# Designing a minibinder for the ribonuclease P protein component

The target is the ribonuclease P protein component from Mycoplasmatota.

Target sequence: MQKQFRLKKNWDFQKVIDNKKYVANKYLIIYFLESNEFKIGITIPKKFENSVGRNYNKRQIKAILNQMDILGYKYHFVFIARKEFCQASFKEKEEAVAQLFEKFRIYAKKRII

Starting minibinder: HLSPLELFRQYKRDIRANAEARGEPLSDEDIHIIAQLLFVWREQRLNGKEFSDDVPALPYNGKEVSAEEFEAWRRRLKAAVAAQ

Modelled complex:
């Protein structure tokens, strides 16, 4: 995931959570906010991983997202990993992210209707 | 004006109420983590600092955080943010 698609400022993260819309499963919580561009922010709670493990999990999420056709979504997304995500296989991580984008698409359709 | 602890507890109440209204459950641990993130980001913003997740964690052991635990963490957080 290129740097241009990453949220940088804590105000940007806070605005997405303050929108109060999210999808969640066993592994992840994804908050989202409609925007004029695609951006993501990733948080791995320090409680679950040391610095190395947090960076590893962030790189895994970025790798998964790079395989998906999502750059066209005009939204800011904030990912919050649960403990189960950090302990999961890469395959389970892929499936968790894919499931949550399916749930997101359902919410996005409801907003249009 | 809310005290820092009252603000943290208000974040938790707001997150819980929203989760209930949406019918998308969040655990007490999830709510603690999200409220902690909001508090940290506010502290960084108010001090003119960029986002960093390299900050001390507020412990969670399944119980409401005591005033003493919160203030000990808040002092460590303020020191870490100042050092950014």
């Amino acid at each position: 995931m290129q740097k241009q698609f990453r949220l940088k400022k804590n105000w940007d993260f806070q605005k997405v959570i303050d929108n109060k819309k999210y999808v969640a499963n066993k592994y992840l919580i994804i908050y989202f906010l409609e925007s004029n561009e695609f951006k993501i922010g990733i948080t791995i709670p320090k409680k679950f991983e040391n610095s190395v493990g947090r960076n590893y999990n962030k790189r895994q999420i970025k790798a998964i997202l790079n395989q998906m056709d999502i750059l066209g979504y005009k939204y800011h997304f904030v990912f919050i990993a649960r403990k189960e995500f950090c302990q999961a296989s890469f395959k389970e991580k892929e499936e968790a992210v894919a499931q949550l984008f399916e749930k997101f698409r359902i919410y996005a359709k409801k907003r249009i209707i | 004006h809310l005290s820092p602890l009252e603000l943290f507890r208000q974040y938790k109440r707001d997150i819980r109420a929203n989760a209930e209204a949406r019918g998308e459950p969040l655990s007490d641990e999830d709510i603690h983590i999200i409220a902690q993130l909001l508090f940290v980001w506010r502290e960084q913003r108010l001090n003119g600092k960029e986002f960093s997740d390299d900050v001390p964690a507020l412990p969670y052991n399944g119980k409401e955080v005591s005033a003493e635990e919160f203030e000990a963490w808040r002092r460590r957080l303020k020191a870490a943010v100042a050092a950014q």

Every structure and binding effect described here is a computer prediction, with no experimental measurement behind it.

## Around target residues 8 to 14

The first mutant combines A19V and E50W, and predicted affinity is essentially unchanged. Binder position 19 only grazes target Y22 with either side chain. W50, in a binder loop, lies against target K8 and K9, but contacts with target K21 and K46 disappear elsewhere. The starting design remains the template.

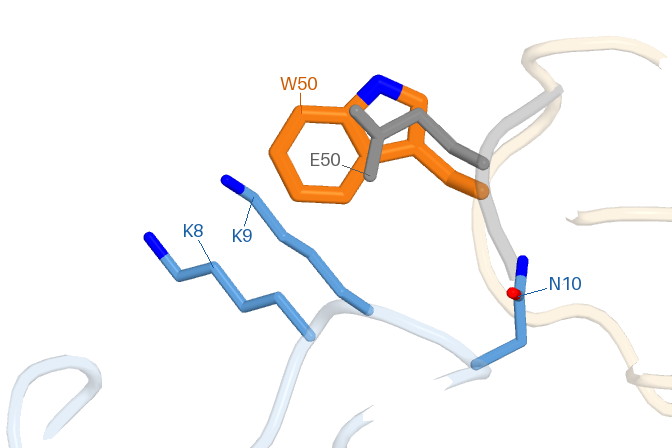
E50W near target K8, K9 and N10, with the old side chain in gray, the new one in orange and target residues in blue. The close-ups each come from a single predicted structure, whose polar contacts are dashed; only those that persist from model to model count as bonds in the text.

R45E with F51P is expected to enhance affinity. In the loop, P51 keeps the phenylalanine's contacts with target N10 and F13 and adds K8 and K9. On the binder's second helix, E45 gives up arginine's close fit against target W11. Proline may steady the loop, and an acid may suit this lysine-rich region, though their contributions cannot be separated. This mutant becomes the template.

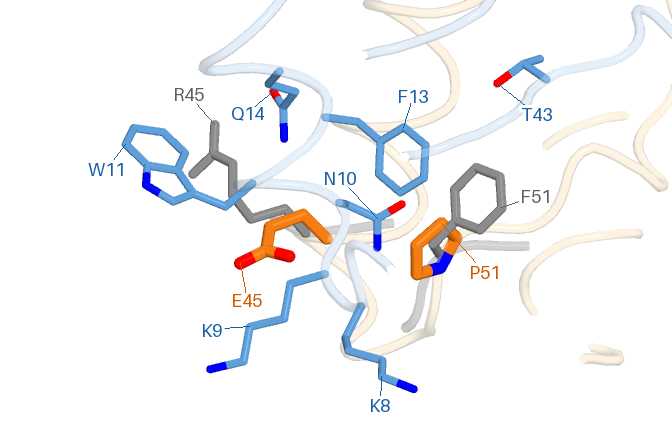
F51P and R45E with target K8, K9, N10, W11, F13 and Q14.

## The second helix and its flanking loops

Together, D30E, I33Q and L38N are predicted to destabilize the complex severely. E30 keeps the salt bridge to target R82 but leaves I29. Q33 largely loses isoleucine's hold on target P45 and F48, and N38 only brushes target I17. Putting polar amides against these hydrophobic surfaces is a likely cost, and the template stays.

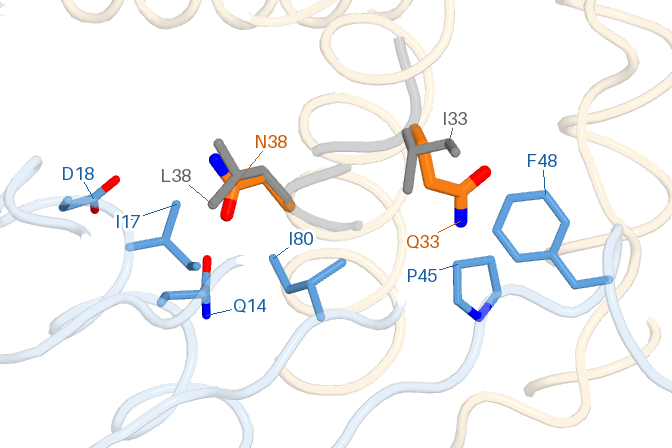
L38N and I33Q with target Q14, I17, D18, P45, F48 and I80.

With K12Q and S27T, the modelled interaction holds steady. Position 12, on the first helix, has no lasting target contact in either form, and T27 in the following loop just reaches target R82. Neither is kept.

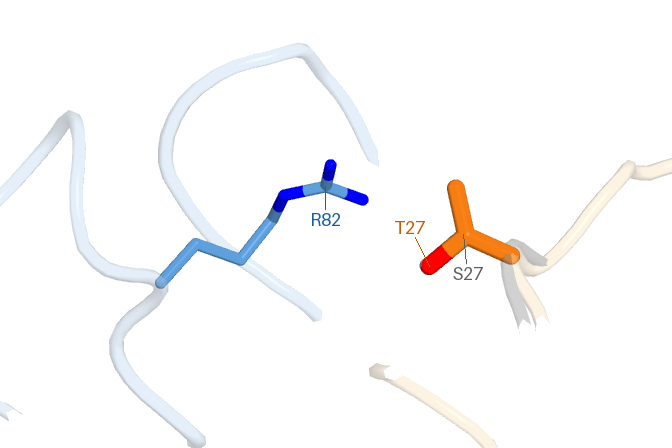
S27T beside target R82.

The predicted effect of L38R with E50D is negative. R38 retains leucine's contact with target I17 and adds a salt bridge to D18, while D50 pairs with target K9. The contacts do not explain the decline, although exposed salt bridges often gain little over contact with water. The template is unchanged.

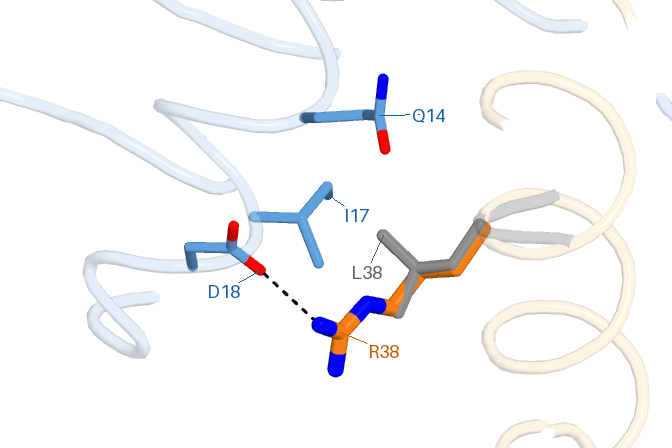
L38R with target Q14, I17 and D18.

D30E paired with I33F is expected to reduce affinity, so it is set aside. E30 again holds target R82 and loses I29. F33 still meets target P45 but trades F48 for I80. The ring may fit less well than isoleucine, or the longer acid may be responsible.

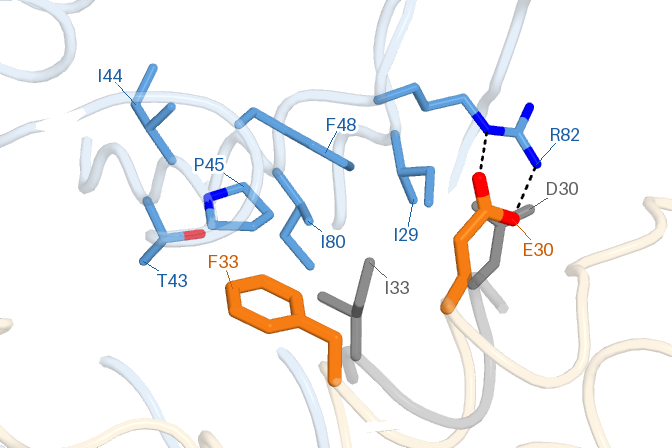
I33F and D30E with target I29, P45, F48, I80 and R82.

## The strand at target Y22 and the middle of the interface

E24R and Y60F leave predicted affinity about level and are not adopted. R24 preserves the loop's backbone hydrogen bond and side-chain contact with target Y22, although binder R22 loses its hold there. F60, like tyrosine, only skims target K47. A backbone bond needs no particular side chain, which may explain the tolerance for reversed charge at 24.

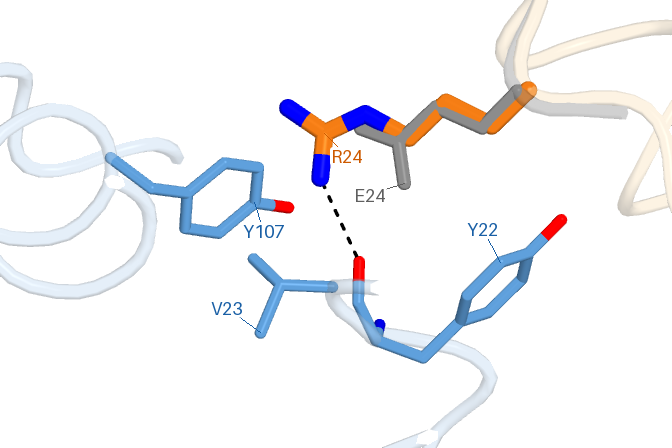
E24R with target Y22, V23 and Y107.

The modelled interaction gets much weaker with R22H and L37T. H22, on the first helix, keeps arginine's bond to the target Y22 backbone but no longer reaches K21. L37 rested on target T43 and I80, whereas the shorter, more polar T37 scarcely meets T43. Lost hydrophobic contact is a plausible cause, and both substitutions are dropped.

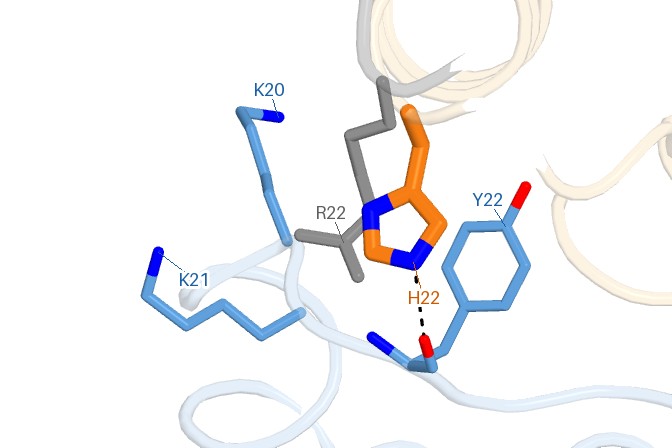
R22H with target K20, K21 and Y22.

E24M plus P51S is predicted to be neutral, leaving the template in place. M24 keeps both interactions with target Y22 and also touches V23. S51 retains target F13 and exchanges proline's wider contact for a backbone-to-backbone hydrogen bond with K8, which may compensate.

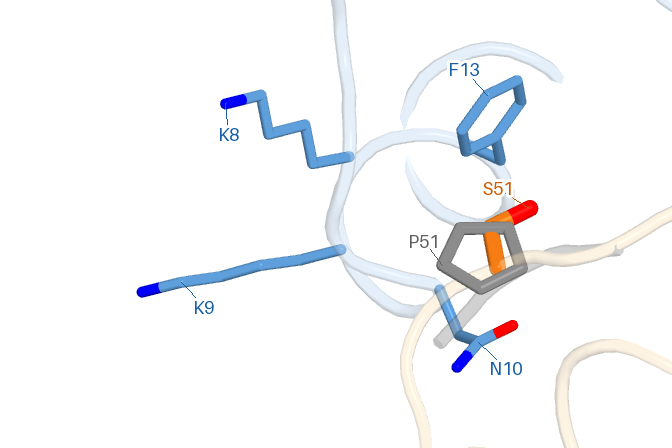
P51S with target K8, K9, N10 and F13.

For N18F with K49N, the predicted effect is strongly negative, and the mutant cannot be placed reliably on the target. In the template, N18 on the first helix bonds to the target K20 backbone, and the K49 backbone bonds to target N10. Phenylalanine's side chain cannot make N18's bond, but any explanation is tentative without a trustworthy structure. Neither substitution is retained.

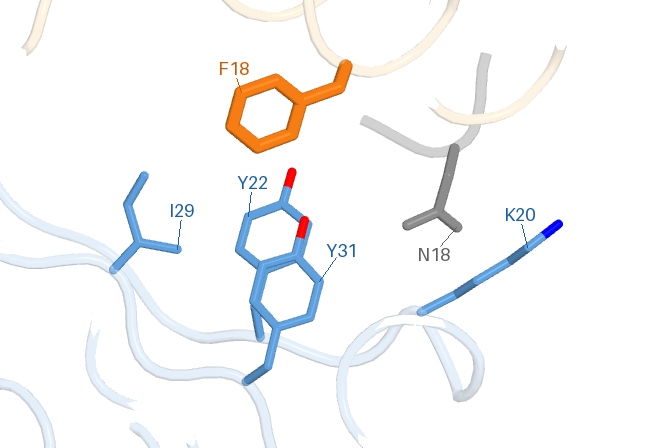
N18F, overlaid on the template's pose, with target K20, Y22, I29 and Y31.

## From the second helix into the long loop

D30E, E50A and P51W are expected to reduce affinity sharply and are discarded. E30 keeps target R82 without I29, and A50 stays marginal at target N10. W51 contacts target N10 and F13 but loses K8 and K9, while binder D53 loses its salt bridge to target R54. The large ring may displace the loop, though D30E could contribute too.

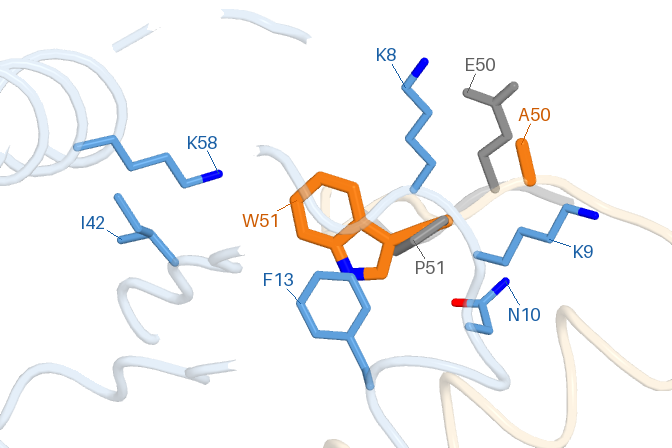
P51W and E50A with target K8, K9, N10, F13, I42 and K58.

Combining L37V, E45K and E50Q is predicted to destabilize the complex greatly, so the template stands. V37 loses target I80 and only grazes I17 and T43. K45 and Q50 give up the faint contacts their glutamates made. Valine, like threonine, seems too short at 37, and the added net positive charge probably suits this basic target poorly.

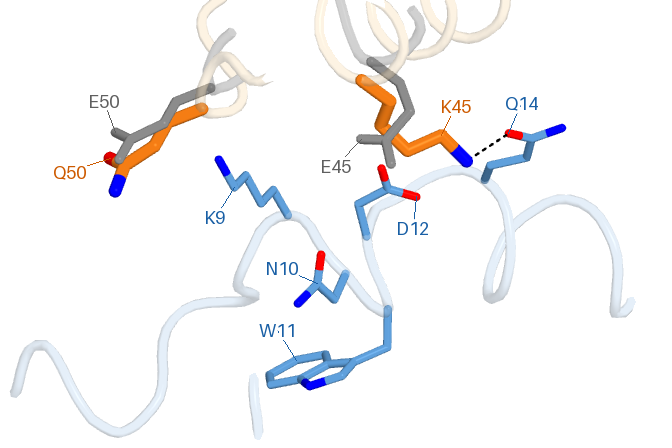
E45K and E50Q near target K9, N10, W11, D12 and Q14.

With I34V, Q44Y and D54E, the modelled interaction weakens considerably. V34 keeps target Y31 and adds I17, while Y44 remains peripheral to target N10. E54 retains the salt bridge to target R54, but its bridge to K46 gives way to a backbone bond. Binder P51 and D53 also lose contacts, suggesting a shifted loop. Nothing is carried forward.

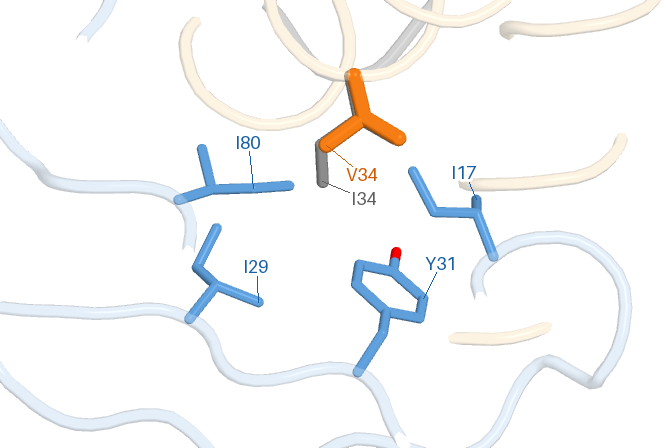
I34V with target I17, I29, Y31 and I80.

E29H, E45F and D53E also have a large negative predicted effect and are left behind. H29 lies against target K47 and F48 without glutamate's salt bridge to K47. F45 settles against target N10 and W11. E53 keeps the links to the target I44 backbone and K58, but touches R54 without a salt bridge. The new packing may not repay the lost charge pairs.

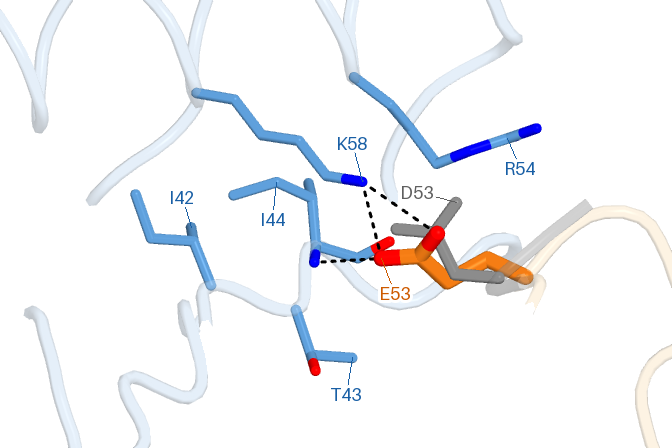
D53E with target I42, T43, I44, R54 and K58.

## The edges of the interface

K12Q, F39L and Y60R are predicted to stabilize the complex. Positions 12 and 39 make no persistent target contact before or after, and R60 places a positive charge near target K47, which would normally be unfavorable. Binder Q44 gains a hydrogen bond to target N10, but that also appeared in neutral mutants. The contacts therefore leave the gain unexplained. All three substitutions enter the template.

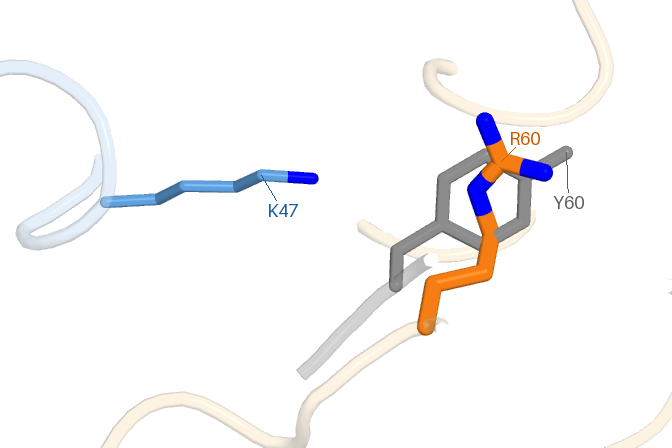
Y60R beside target K47.

N18Y with L26M is expected to lower affinity substantially. Y18 rests against target K20 and Y22 but lacks asparagine's bond to the K20 backbone. M26 preserves leucine's contacts with target Y22 and I29, while binder R22 and E24 lose links to target K21, A24 and K103. As with phenylalanine, a ring at 18 may disrupt this edge. The template is retained.

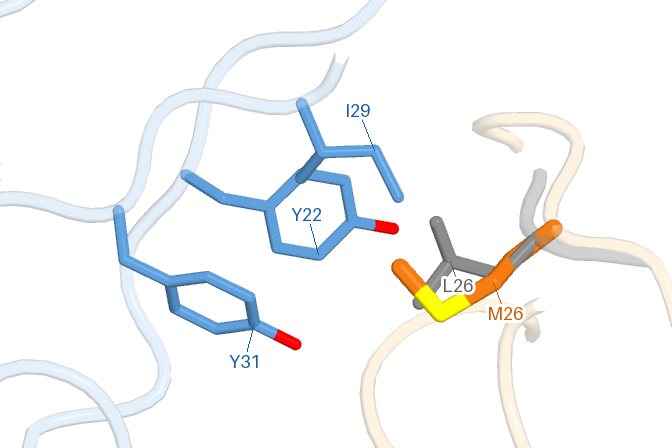
L26M with target Y22, I29 and Y31.

## Target residues 43 to 58 and the Y22 strand

The modelled interaction becomes far weaker with E45G and D53P, and neither is kept. In the current template, E45 contacts target N10 and W11 and hydrogen-bonds to Q14, whereas glycine offers almost nothing and tends to loosen helices. P53 forfeits aspartate's contacts with target T43, I44 and K58, and binder D54 loses target K46. Either substitution could account for the decline.

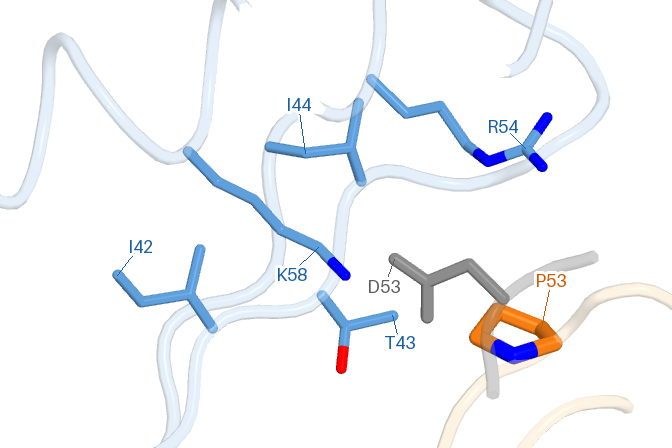
D53P with target I42, T43, I44, R54 and K58.

E24V and L38K make no appreciable difference to predicted affinity, so the template holds. V24 keeps target Y22 but loses the links to A24 and K103. K38 maintains contact with target I17 and forms a salt bridge to D18. The changes may offset each other, or both may be minor. Positive charge at 38 is evidently tolerated in this combination.

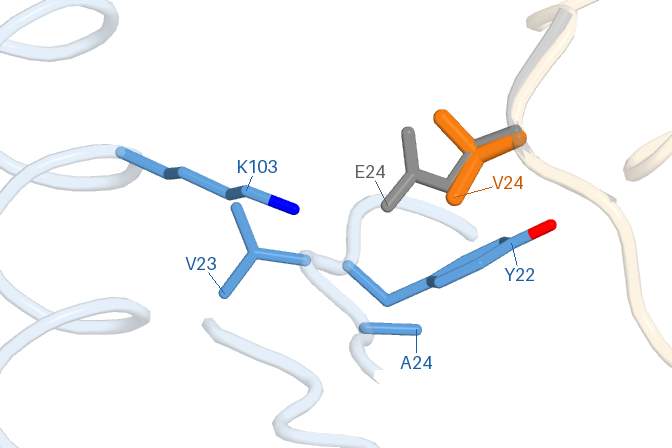
E24V with target Y22, V23, A24 and K103.

E45L with D53E is predicted to destabilize the complex markedly and is not adopted. L45 keeps target N10 and W11 but cannot hydrogen-bond to Q14. E53 retains aspartate's interactions and adds contact with target I44 and R54, yet binder D54 loses its salt bridge to target K46. The longer acid may push the loop out of position, although the lost bond at 45 could matter as much.

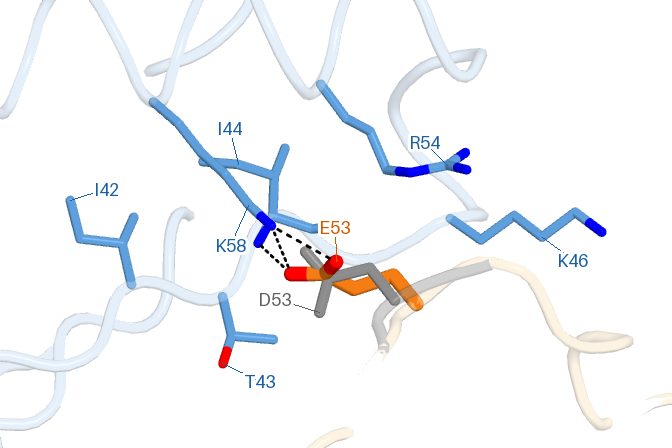
D53E with target I42, T43, I44, K46, R54 and K58.

## What this target wants from a binder

The best design carries K12Q, F39L, R45E, F51P and Y60R. Its interface is modelled with confidence, and its predicted binding is much stronger than that of the starting design.

Final sequence: HLSPLELFRQYQRDIRANAEARGEPLSDEDIHIIAQLLLVWREQELNGKEPSDDVPALPRNGKEVSAEEFEAWRRRLKAAVAAQ

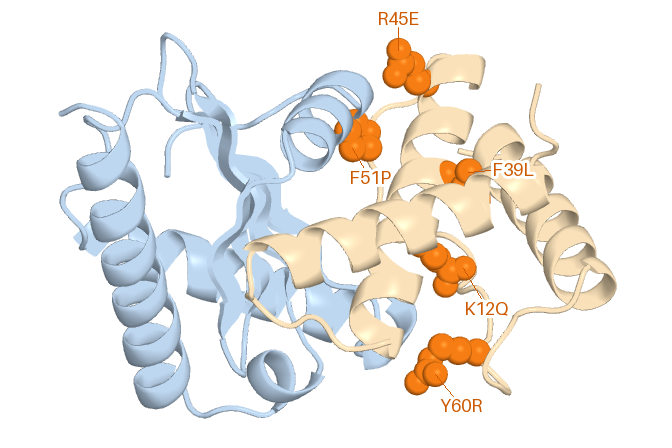
The final complex, with the target in pale blue, the binder in pale orange and side chains that differ from the start as orange spheres.

The predictions favor a hydrophobic face on the binder's second helix: I33 against target P45 and F48, I34 against Y31, and a full-length L37 against T43 and I80. Binder W41, never varied, covers target N10, F13, Q14 and I17. At one edge, they favor the small hydrogen-bonding N18 at the target K20 backbone, with binder R22 and L26 around target Y22.

Acids suit the surrounding basic residues. Binder E29 pairs with target K47, D30 with R82, D53 with K58, and D54 with K46 and R54. Near target N10, the preferred combination is glutamate at 45 and proline at 51, with serine also tolerated at 51. Position 24 accepts varied side chains while its backbone holds target Y22.

The predictions argue against rings at 18, glutamine or phenylalanine at 33, shorter side chains at 37, tryptophan at 51, giving up the acid at 45, and lengthening the aspartates at 30, 53 or 54. Each was tried alongside other substitutions, so these are patterns rather than isolated effects. An extra salt bridge or a larger contact surface does not reliably improve predicted affinity.